A serine just after a proline, near the start of a helix, lay at the centre of the site on the target, a HEPN AbiU2-like domain-containing protein from Bradyrhizobium.

Target sequence: MSAQIVREVAKEAFADAVEMLAIIETLEAGNEPAVIAAVNSARTGAVAMYVTAALWSRLLVIVTRAYAASRPGDRHAQHAFDLLGDPVVRSEIEKTGHPSTLTEAIALWMQCRGDHRRQSIHDYRDKQIAHWGTQKHTSPVINDIFAVTRATATALERLAQGTGIVTLSLNSQLVDYRDAANRFWRAQ

Starting minibinder, 94 residues: MEKLEMKYEEFVKKVSEIVEKLKEKYPDLEEKKPDKFSEDTVRIAVEYDPDGDVAAIIIRAKEKDGKLNLKFINVYDNEAAKKILEEIKEELFK

Backbone model:
């Protein structure tokens, strides 16, 4: 049933949203001046660069995948939102879910779909990640990617909550994560 | 943040009455069933979907010291939704 697909995709999308934000927290923690200094002092900058590149690659994959065009059998967030365009499917989800939260999810997703900053994801591959070991500054492209990712994660949280498949918040899943990310980088 | 001296149940009923009245002017308007996701926060979505462009007016109500602290959010801000939000506010704070 299409409603069950929406619930299953929404649950998977919530996990992706947690991972999106966890990656951002890790990248931001790794860019703190004290962390950069510690990595340089320990001479682990080459490893830090590869870890950073892998996290960026993963982030771009999961954000891009969320917006991928729907095909039969796809489990992408866009597919769930497409199915919710059917009033019968939406009504079925609302019976066991949270109609006001689901409405917010749909509106947020439409806002995200039209967000011109999504172009920064496509532009990222043409830019080199700054060499590890130099002072790293947040670029406009990186800021746009993080802003789009956070907005995407919020829409996915609302989707999962709105279907009733998840009763958790992104905040509850990530409450201690920034400290853990700092400990990771500083364990050099 | 706007404050209203009203109990949660009375507030929900009042919003429903306002939305029903506004449907005379905005026939595509739809109030969604209120959600409660935290111990003292309620979310009421009022959807306006002309021609498939979903605009959502979210009213978040948080009860504190016998009052409701209200926050009004247009999630896909457009001119019609802005007018509807203003009319809802006017009716609530009469």
């Amino acid at each position: 049933m299409s409603a069950q697909i929406v619930r299953e995709v929404a649950k998977e999308a919530f996990a992706d949203a947690v991972e999106m934000l966890a990656i951002i927290e890790t990248l931001e923690a790794g860019n703190e001046p004290a962390v950069i200094a510690a990595v340089n002092s320990a001479r682990t900058g080459a490893v830090a660069m590869y870890v950073t590149a892998a996290l960026w690659s993963r982030l771009l994959v999961i954000v891009t995948r969320a917006y991928a065009a729907s095909r039969p059998g796809d489990r992408h967030a866009q597919h769930a939102f497409d199915l919710l365009g059917d009033p019968v499917v939406r009504s079925e989800i609302e019976k066991t879910g949270h109609p006001s939260t689901l409405t917010e999810a749909i509106a947020l997703w439409m806002q995200c779909r039209g967000d011109h900053r999504r172009q920064s994801i496509h532009d990222y591959r043409d830019k080199q990640i700054a060499h590890w070991g130099t002072q790293k500054h947040t670029s406009p492209v990186i800021n746009d990617i993080f802003a789009v990712t956070r907005a995407t994660a919020t829409a996915l949280e609302r989707l999962a909550q709105g279907t009733g498949i998840v009763t958790l918040s992104l905040n509850s899943q990530l409450v201690d994560y920034r400290d853990a990310a700092n400990r990771f980088w500083r364990a050099q | 943040m706007e404050k209203l001296e009203m109990k949660y149940e009375e507030f929900v009923k009042k919003v429903s009455e306002i939305v029903e009245k506004l449907k005379e002017k905005y026939p595509d308007l739809e109030e969604k069933k209120p959600d409660k996701f935290s111990e003292d926060t309620v979310r009421i979505a009022v959807e306006y979907d002309p021609d498939g462009d979903v605009a959502a007016i979210i009213i978040r109500a948080k009860e504190k010291d016998g009052k409701l602290n209200l926050k009004f959010i247009n999630v896909y801000d457009n001119e019609a939704a802005k007018k509807i939000l203003e009319e809802i506010k006017e009716e609530l704070f009469k």

This serine, target Ser100, was hydrogen-bonded to a loop and strands of the binder. Around it, target Arg90, Glu94 and Glu104 formed salt bridges with the binder, while target Ala107, Leu108 and Met110 offered a nonpolar surface. All structures, and every gain, loss or lack of change described here, were computed rather than measured. Each candidate was made from, and compared with, the best design so far, called the current lead.

The first candidate carried lysine in place of Ala56, a binder strand residue that only grazed target Thr103 and Ala107. Predicted affinity fell sharply, and the substitution was dropped. No reliable complex emerged, probably because a long, charged side chain could not fit where the strand lay against the target helix.

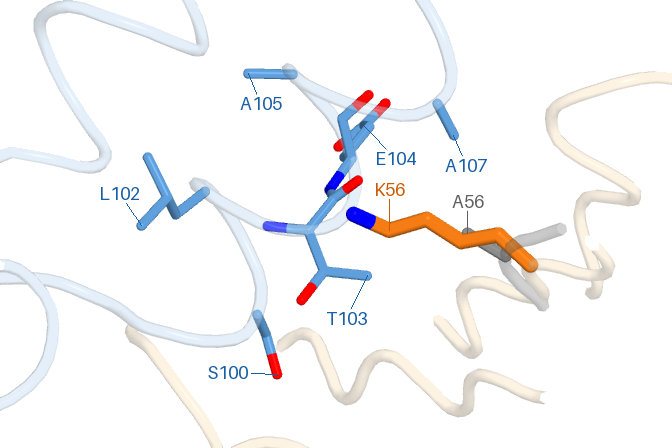
Lysine (orange) in place of binder Ala56 (gray), overlaid on the earlier pose, with target residues including Thr103, Glu104 and Ala107 in blue. Each close-up shows one of several predicted models, with close polar atoms joined by dashes; some don't hold up in repeat predictions, and the text doesn't count them.

Next came asparagine in place of both Asp35 and Arg60. Asp35 had rested on target His98 and hydrogen-bonded to the Ser100 and Thr101 backbone and the Thr101 side chain; Arg60 had paired with target Glu104, near Arg158. The candidate was far less likely to bind, by the model, and was discarded. Its placement was uncertain. A carboxylate suits the exposed amides at a helix start, but losing either charge could have been responsible.

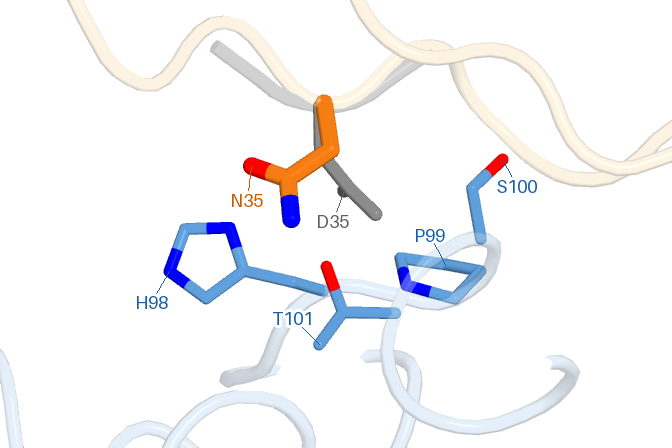
Asparagine in place of binder Asp35, overlaid on the earlier pose beside target His98, Pro99, Ser100 and Thr101.

Glutamate in place of Lys33 was combined with lysine in place of Arg43. Lys33 had touched target Pro99 and bonded through its backbone to Ser100, while Arg43 had engaged target Thr101 and Glu104, close to Arg158. The modelled interface improved, making this the current lead. Both new residues kept those contacts, although binder Phe37 left target Gln161. The contacts did not explain the gain, and neither substitution was tested alone.

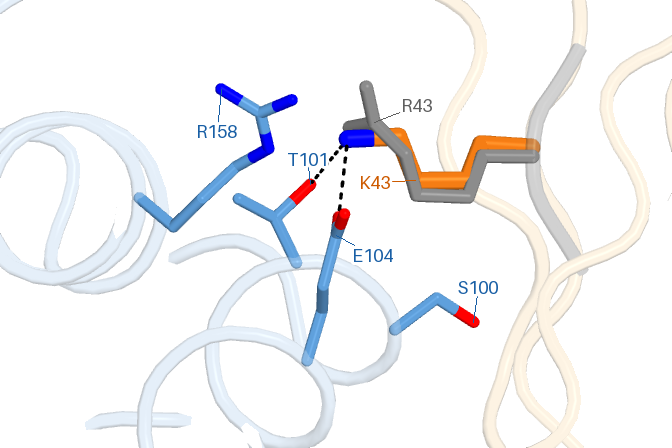
Lysine in place of binder Arg43, with target Ser100, Thr101, Glu104 and Arg158.

Glutamate in place of Asp35 altered the residue that hydrogen-bonded to target Ser100 and Thr101. Computed binding went down steeply, so aspartate stayed. The model found no dependable arrangement. Because the charge was unchanged, the extra methylene probably pushed the carboxylate out of register with the helix start.

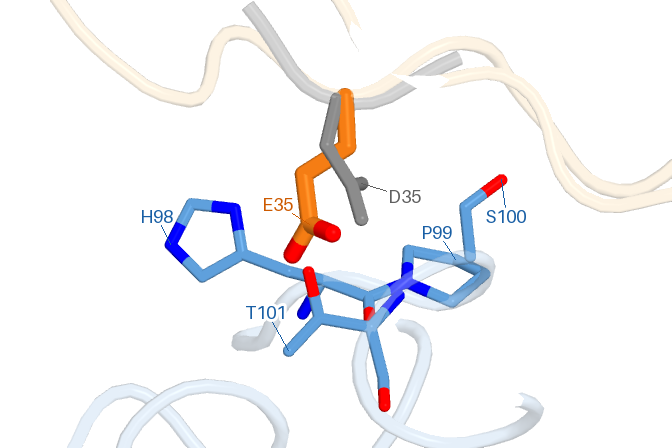
Glutamate in place of binder Asp35, overlaid on the earlier pose beside target His98, Pro99, Ser100 and Thr101.

Another candidate had asparagine in place of Glu33, which had lain against target Pro99 with its backbone bonded to Ser100. It greatly underperformed in silico and was set aside, with no well-defined complex. Since lysine and glutamate had both been tolerated, asparagine's shorter side chain or different backbone preferences may have disturbed the loop.

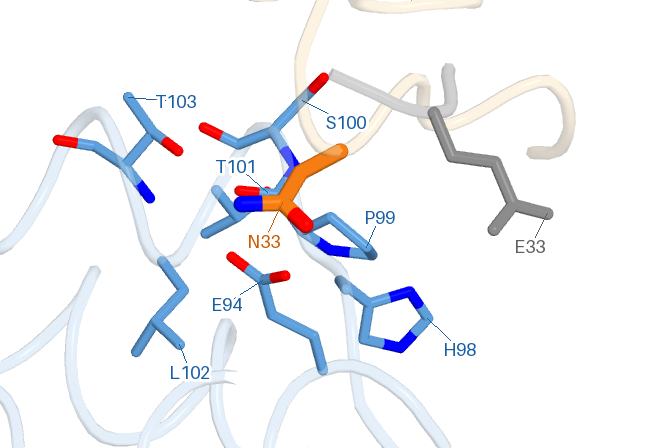
Asparagine in place of binder Glu33, overlaid on the earlier pose near target Glu94, Pro99 and Ser100.

Methionine in place of Pro34 was paired with alanine in place of Val75. The proline had only brushed target Ser100, whereas the valine had covered target Ala107 and Leu108. The modelled interface deteriorated severely, and neither substitution was kept. The binder could not be placed with confidence. A looser loop, lost nonpolar packing or both could have been the cause.

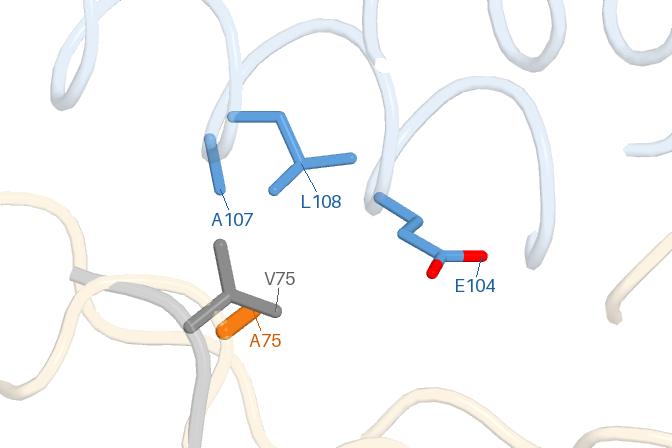
Alanine in place of binder Val75, overlaid on the earlier pose with target Glu104, Ala107 and Leu108.

Asparagine in place of Tyr76 changed a loop residue that had leaned on target Met110 and Gln111. Predicted affinity rose, and the candidate became the current lead. Asn76 sat against target Ala107 and hydrogen-bonded to its backbone, suggesting that a compact polar group suited this edge better than an aromatic ring.

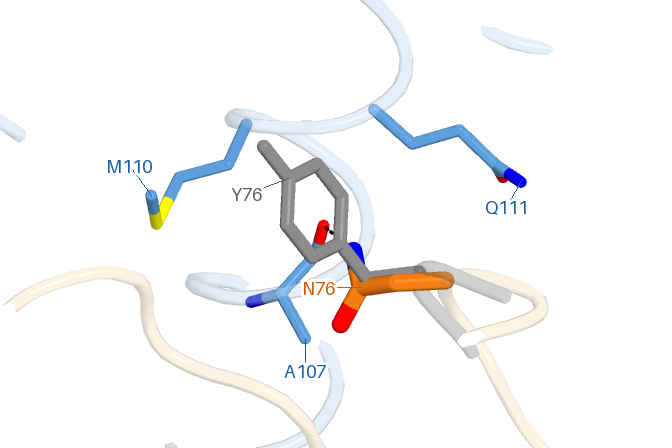
Asparagine in place of binder Tyr76, with target Ala107, Met110 and Gln111.

Threonine was then put in place of both Phe37, which had skimmed target Thr101, and Val75, which had contacted target Ala107 and Leu108 and bonded through its backbone to Gln111. Computed binding went down, and the current lead stood. The threonines preserved those contacts, but binder Lys43 lost target Ser100 and Thr101 and settled against Glu104. That shift, or a hydroxyl on the nonpolar patch, may have been costly; the substitutions were not separated.

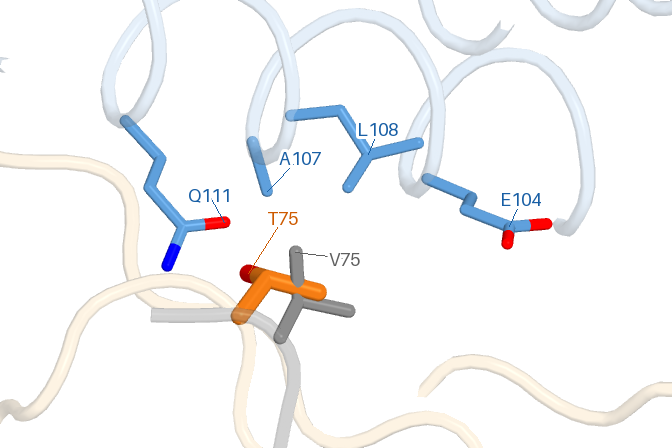
Threonine in place of binder Val75, with target Glu104, Ala107, Leu108 and Gln111.

The following candidate had tyrosine in place of Lys32, which had formed a salt bridge with target Glu94, near Arg90, and lain along Pro99, Ser100 and Thr103. By the model, it was much less likely to bind, and lysine was retained. No trustworthy pose was obtained. A bulky neutral ring presumably could not replace a flexible chain ending in a positive charge.

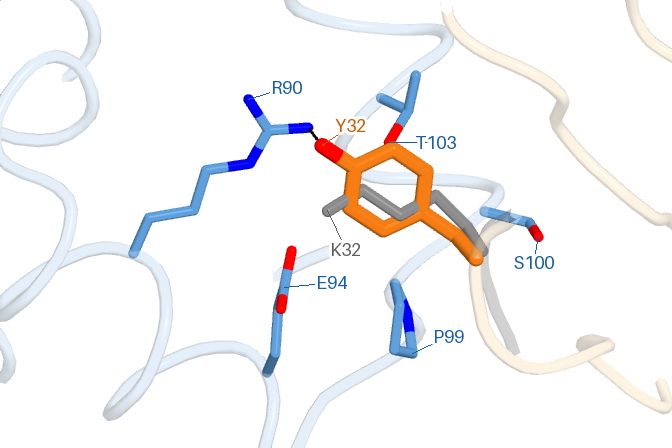
Tyrosine in place of binder Lys32, with target Arg90, Glu94, Pro99, Ser100 and Thr103.

Alanine in place of Lys43 shortened a side chain that had touched target Ser100, hydrogen-bonded to Thr101 and paired with Glu104 near Arg158. This candidate underperformed in silico and was not kept. Ala43 scarcely reached target Ser100; meanwhile, target Thr103 gained a hydrogen bond from binder Glu47 and lost contact with binder Lys32. Losing the polar contacts of Lys43 probably outweighed any relief of repulsion from target Arg158.

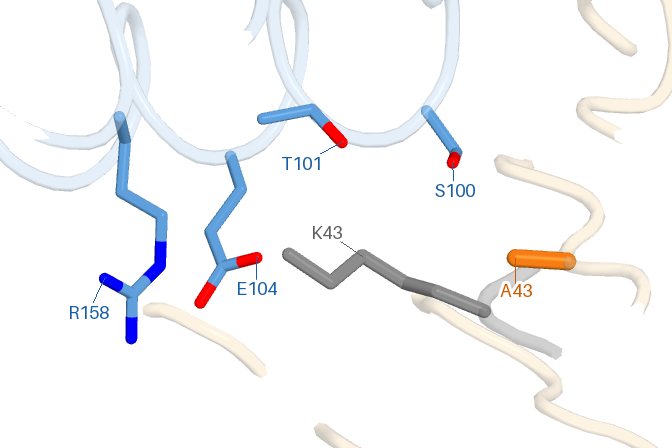
Alanine in place of binder Lys43, with target Ser100, Thr101, Glu104 and Arg158.

Phenylalanine in place of Val54 enlarged a loop residue that had rested on target Ile106, Ala107 and Met110. Computed binding went up, and the substitution was carried forward. The ring met the same residues, plausibly covering their nonpolar surface more fully. Binder Glu47 and Asp77 gained hydrogen bonds to target Thr103 and Gln111, respectively, while binder Lys32 left Thr103 and binder Asn76 lost its bond to the Ala107 backbone.

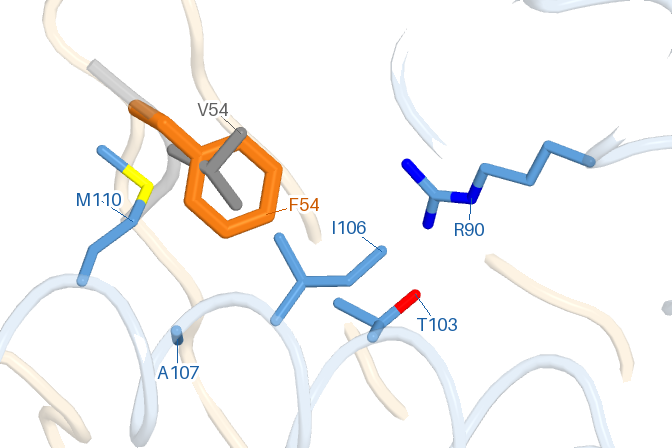
Phenylalanine in place of binder Val54, with target Arg90, Thr103, Ile106, Ala107 and Met110.

Valine in place of Lys43 again changed the partner of target Ser100, Thr101 and Glu104. A large fall in predicted affinity left the current lead unchanged. No convincing complex was found. Like alanine, valine could not form the salt bridge; its heavier penalty might have reflected branching close to the backbone, though no contacts were available to show this.

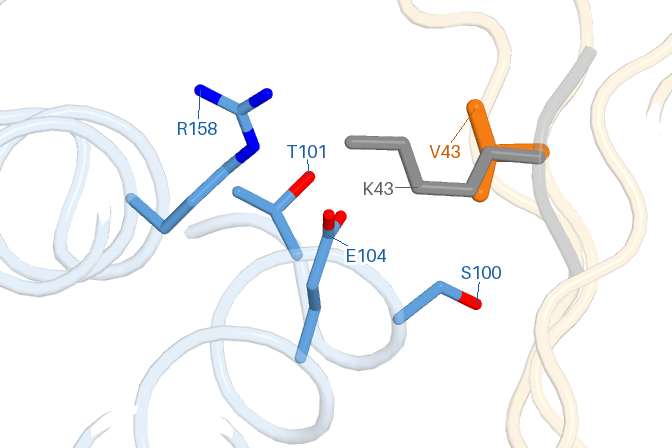
Valine in place of binder Lys43, with target Ser100, Thr101, Glu104 and Arg158.

Glutamate was tried in place of Pro34, which had made only glancing contact with target Ser100. The candidate underperformed by a wide margin in silico and was dropped, its position on the target unresolved. Proline may have held the loop in shape between binder Lys32 and Asp35, an interpretation that also fitted the earlier methionine candidate.

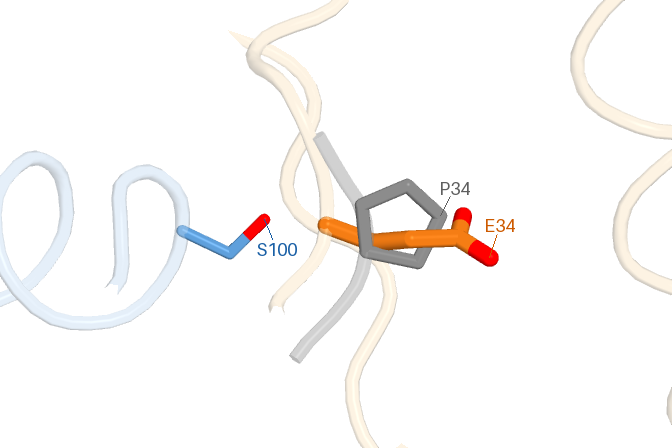
Glutamate in place of binder Pro34, overlaid on the earlier pose beside target Ser100.

Proline in place of Asp77 came together with glycine in place of Lys94, the binder's terminal residue. Asp77 had hydrogen-bonded to target Gln111, and Lys94 had made no persistent contact. The modelled interface improved, and both substitutions entered the current lead. Pro77 hardly met target Gln111, and Gly94 had no stable partner. Binder Phe54 exchanged target Met110 for Arg90 and Thr103, and binder Lys32 regained Thr103. Binder Val75 lost its backbone bond to target Gln111, and binder Asn76 left Ala107. A stiffer loop may have adjusted the fit, but neither substitution could be credited alone.

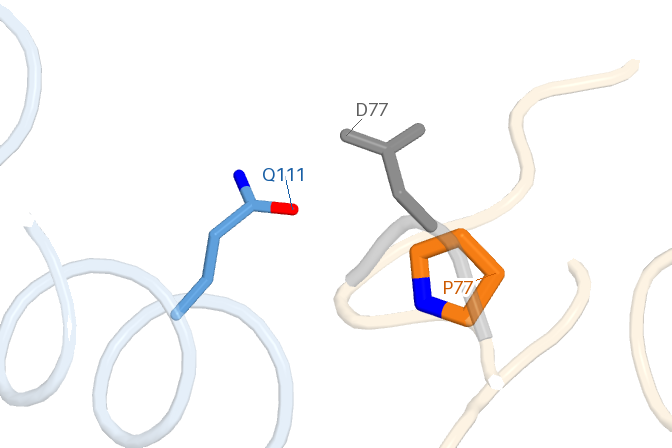
Proline in place of binder Asp77, with target Gln111.

Glutamate in place of Lys32 was combined with phenylalanine in place of Pro77. Lys32 had paired with target Glu94 and contacted Pro99, Ser100 and Thr103; Pro77 had grazed target Gln111. Predicted affinity fell steeply, and the pair was rejected. No reliable pose remained. Repulsion from target Glu94 was a plausible cause, consistent with the tyrosine result in suggesting a need for positive charge, although the phenylalanine may have contributed.

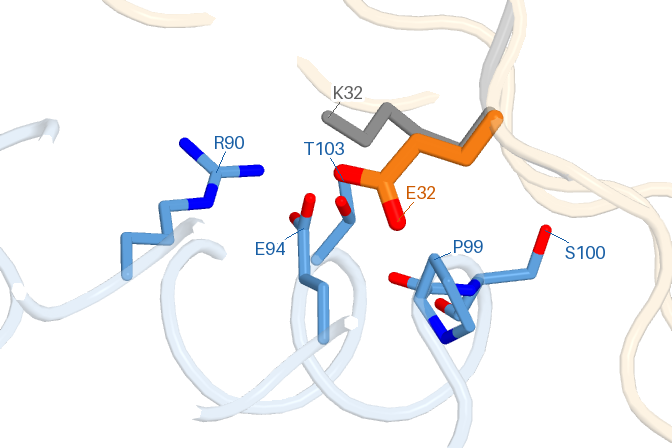
Glutamate in place of binder Lys32, overlaid on the earlier pose with target Arg90, Glu94, Pro99, Ser100 and Thr103.

The best design overall carried Glu33, Lys43, Phe54, Asn76, Pro77 and Gly94. It far outperformed the starting binder in silico, and its interface was predicted with confidence.

Final sequence: MEKLEMKYEEFVKKVSEIVEKLKEKYPDLEEKEPDKFSEDTVKIAVEYDPDGDFAAIIIRAKEKDGKLNLKFINVNPNEAAKKILEEIKEELFG

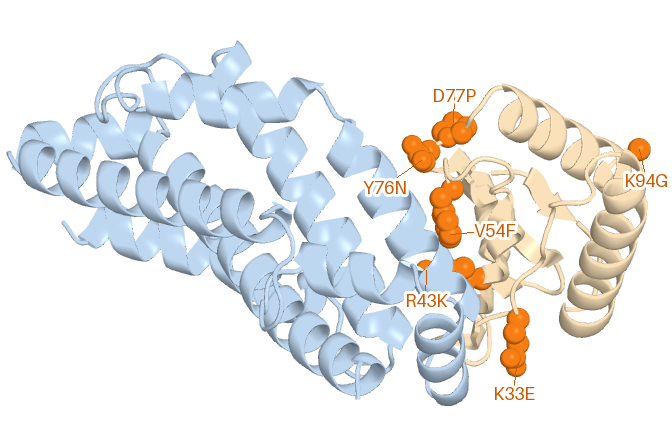
The whole final complex, with the target pale blue, the binder pale orange and side chains that differ from the start as orange spheres.

Taken together, the predictions favored a close polar fit around target Ser100 and Thr101, supplied by the short carboxylate of binder Asp35 and backbone bonds from positions 33 and 45, with proline at 34. They favored complementary charges nearby: binder Lys32 for target Glu94 and a long, positive side chain at 43 for target Glu104, alongside the unvaried pairing of binder Glu47 with target Arg90. Along the target helix, the preferred binder had an aromatic ring at 54 against Ile106 and Ala107, a small residue at 56, valine at 75 against Ala107 and Leu108, and a compact polar residue at 76. The predictions argued against lengthening Asp35, replacing Pro34, putting asparagine at 33 or lysine at 56, and removing the positive charge at 32 or 43.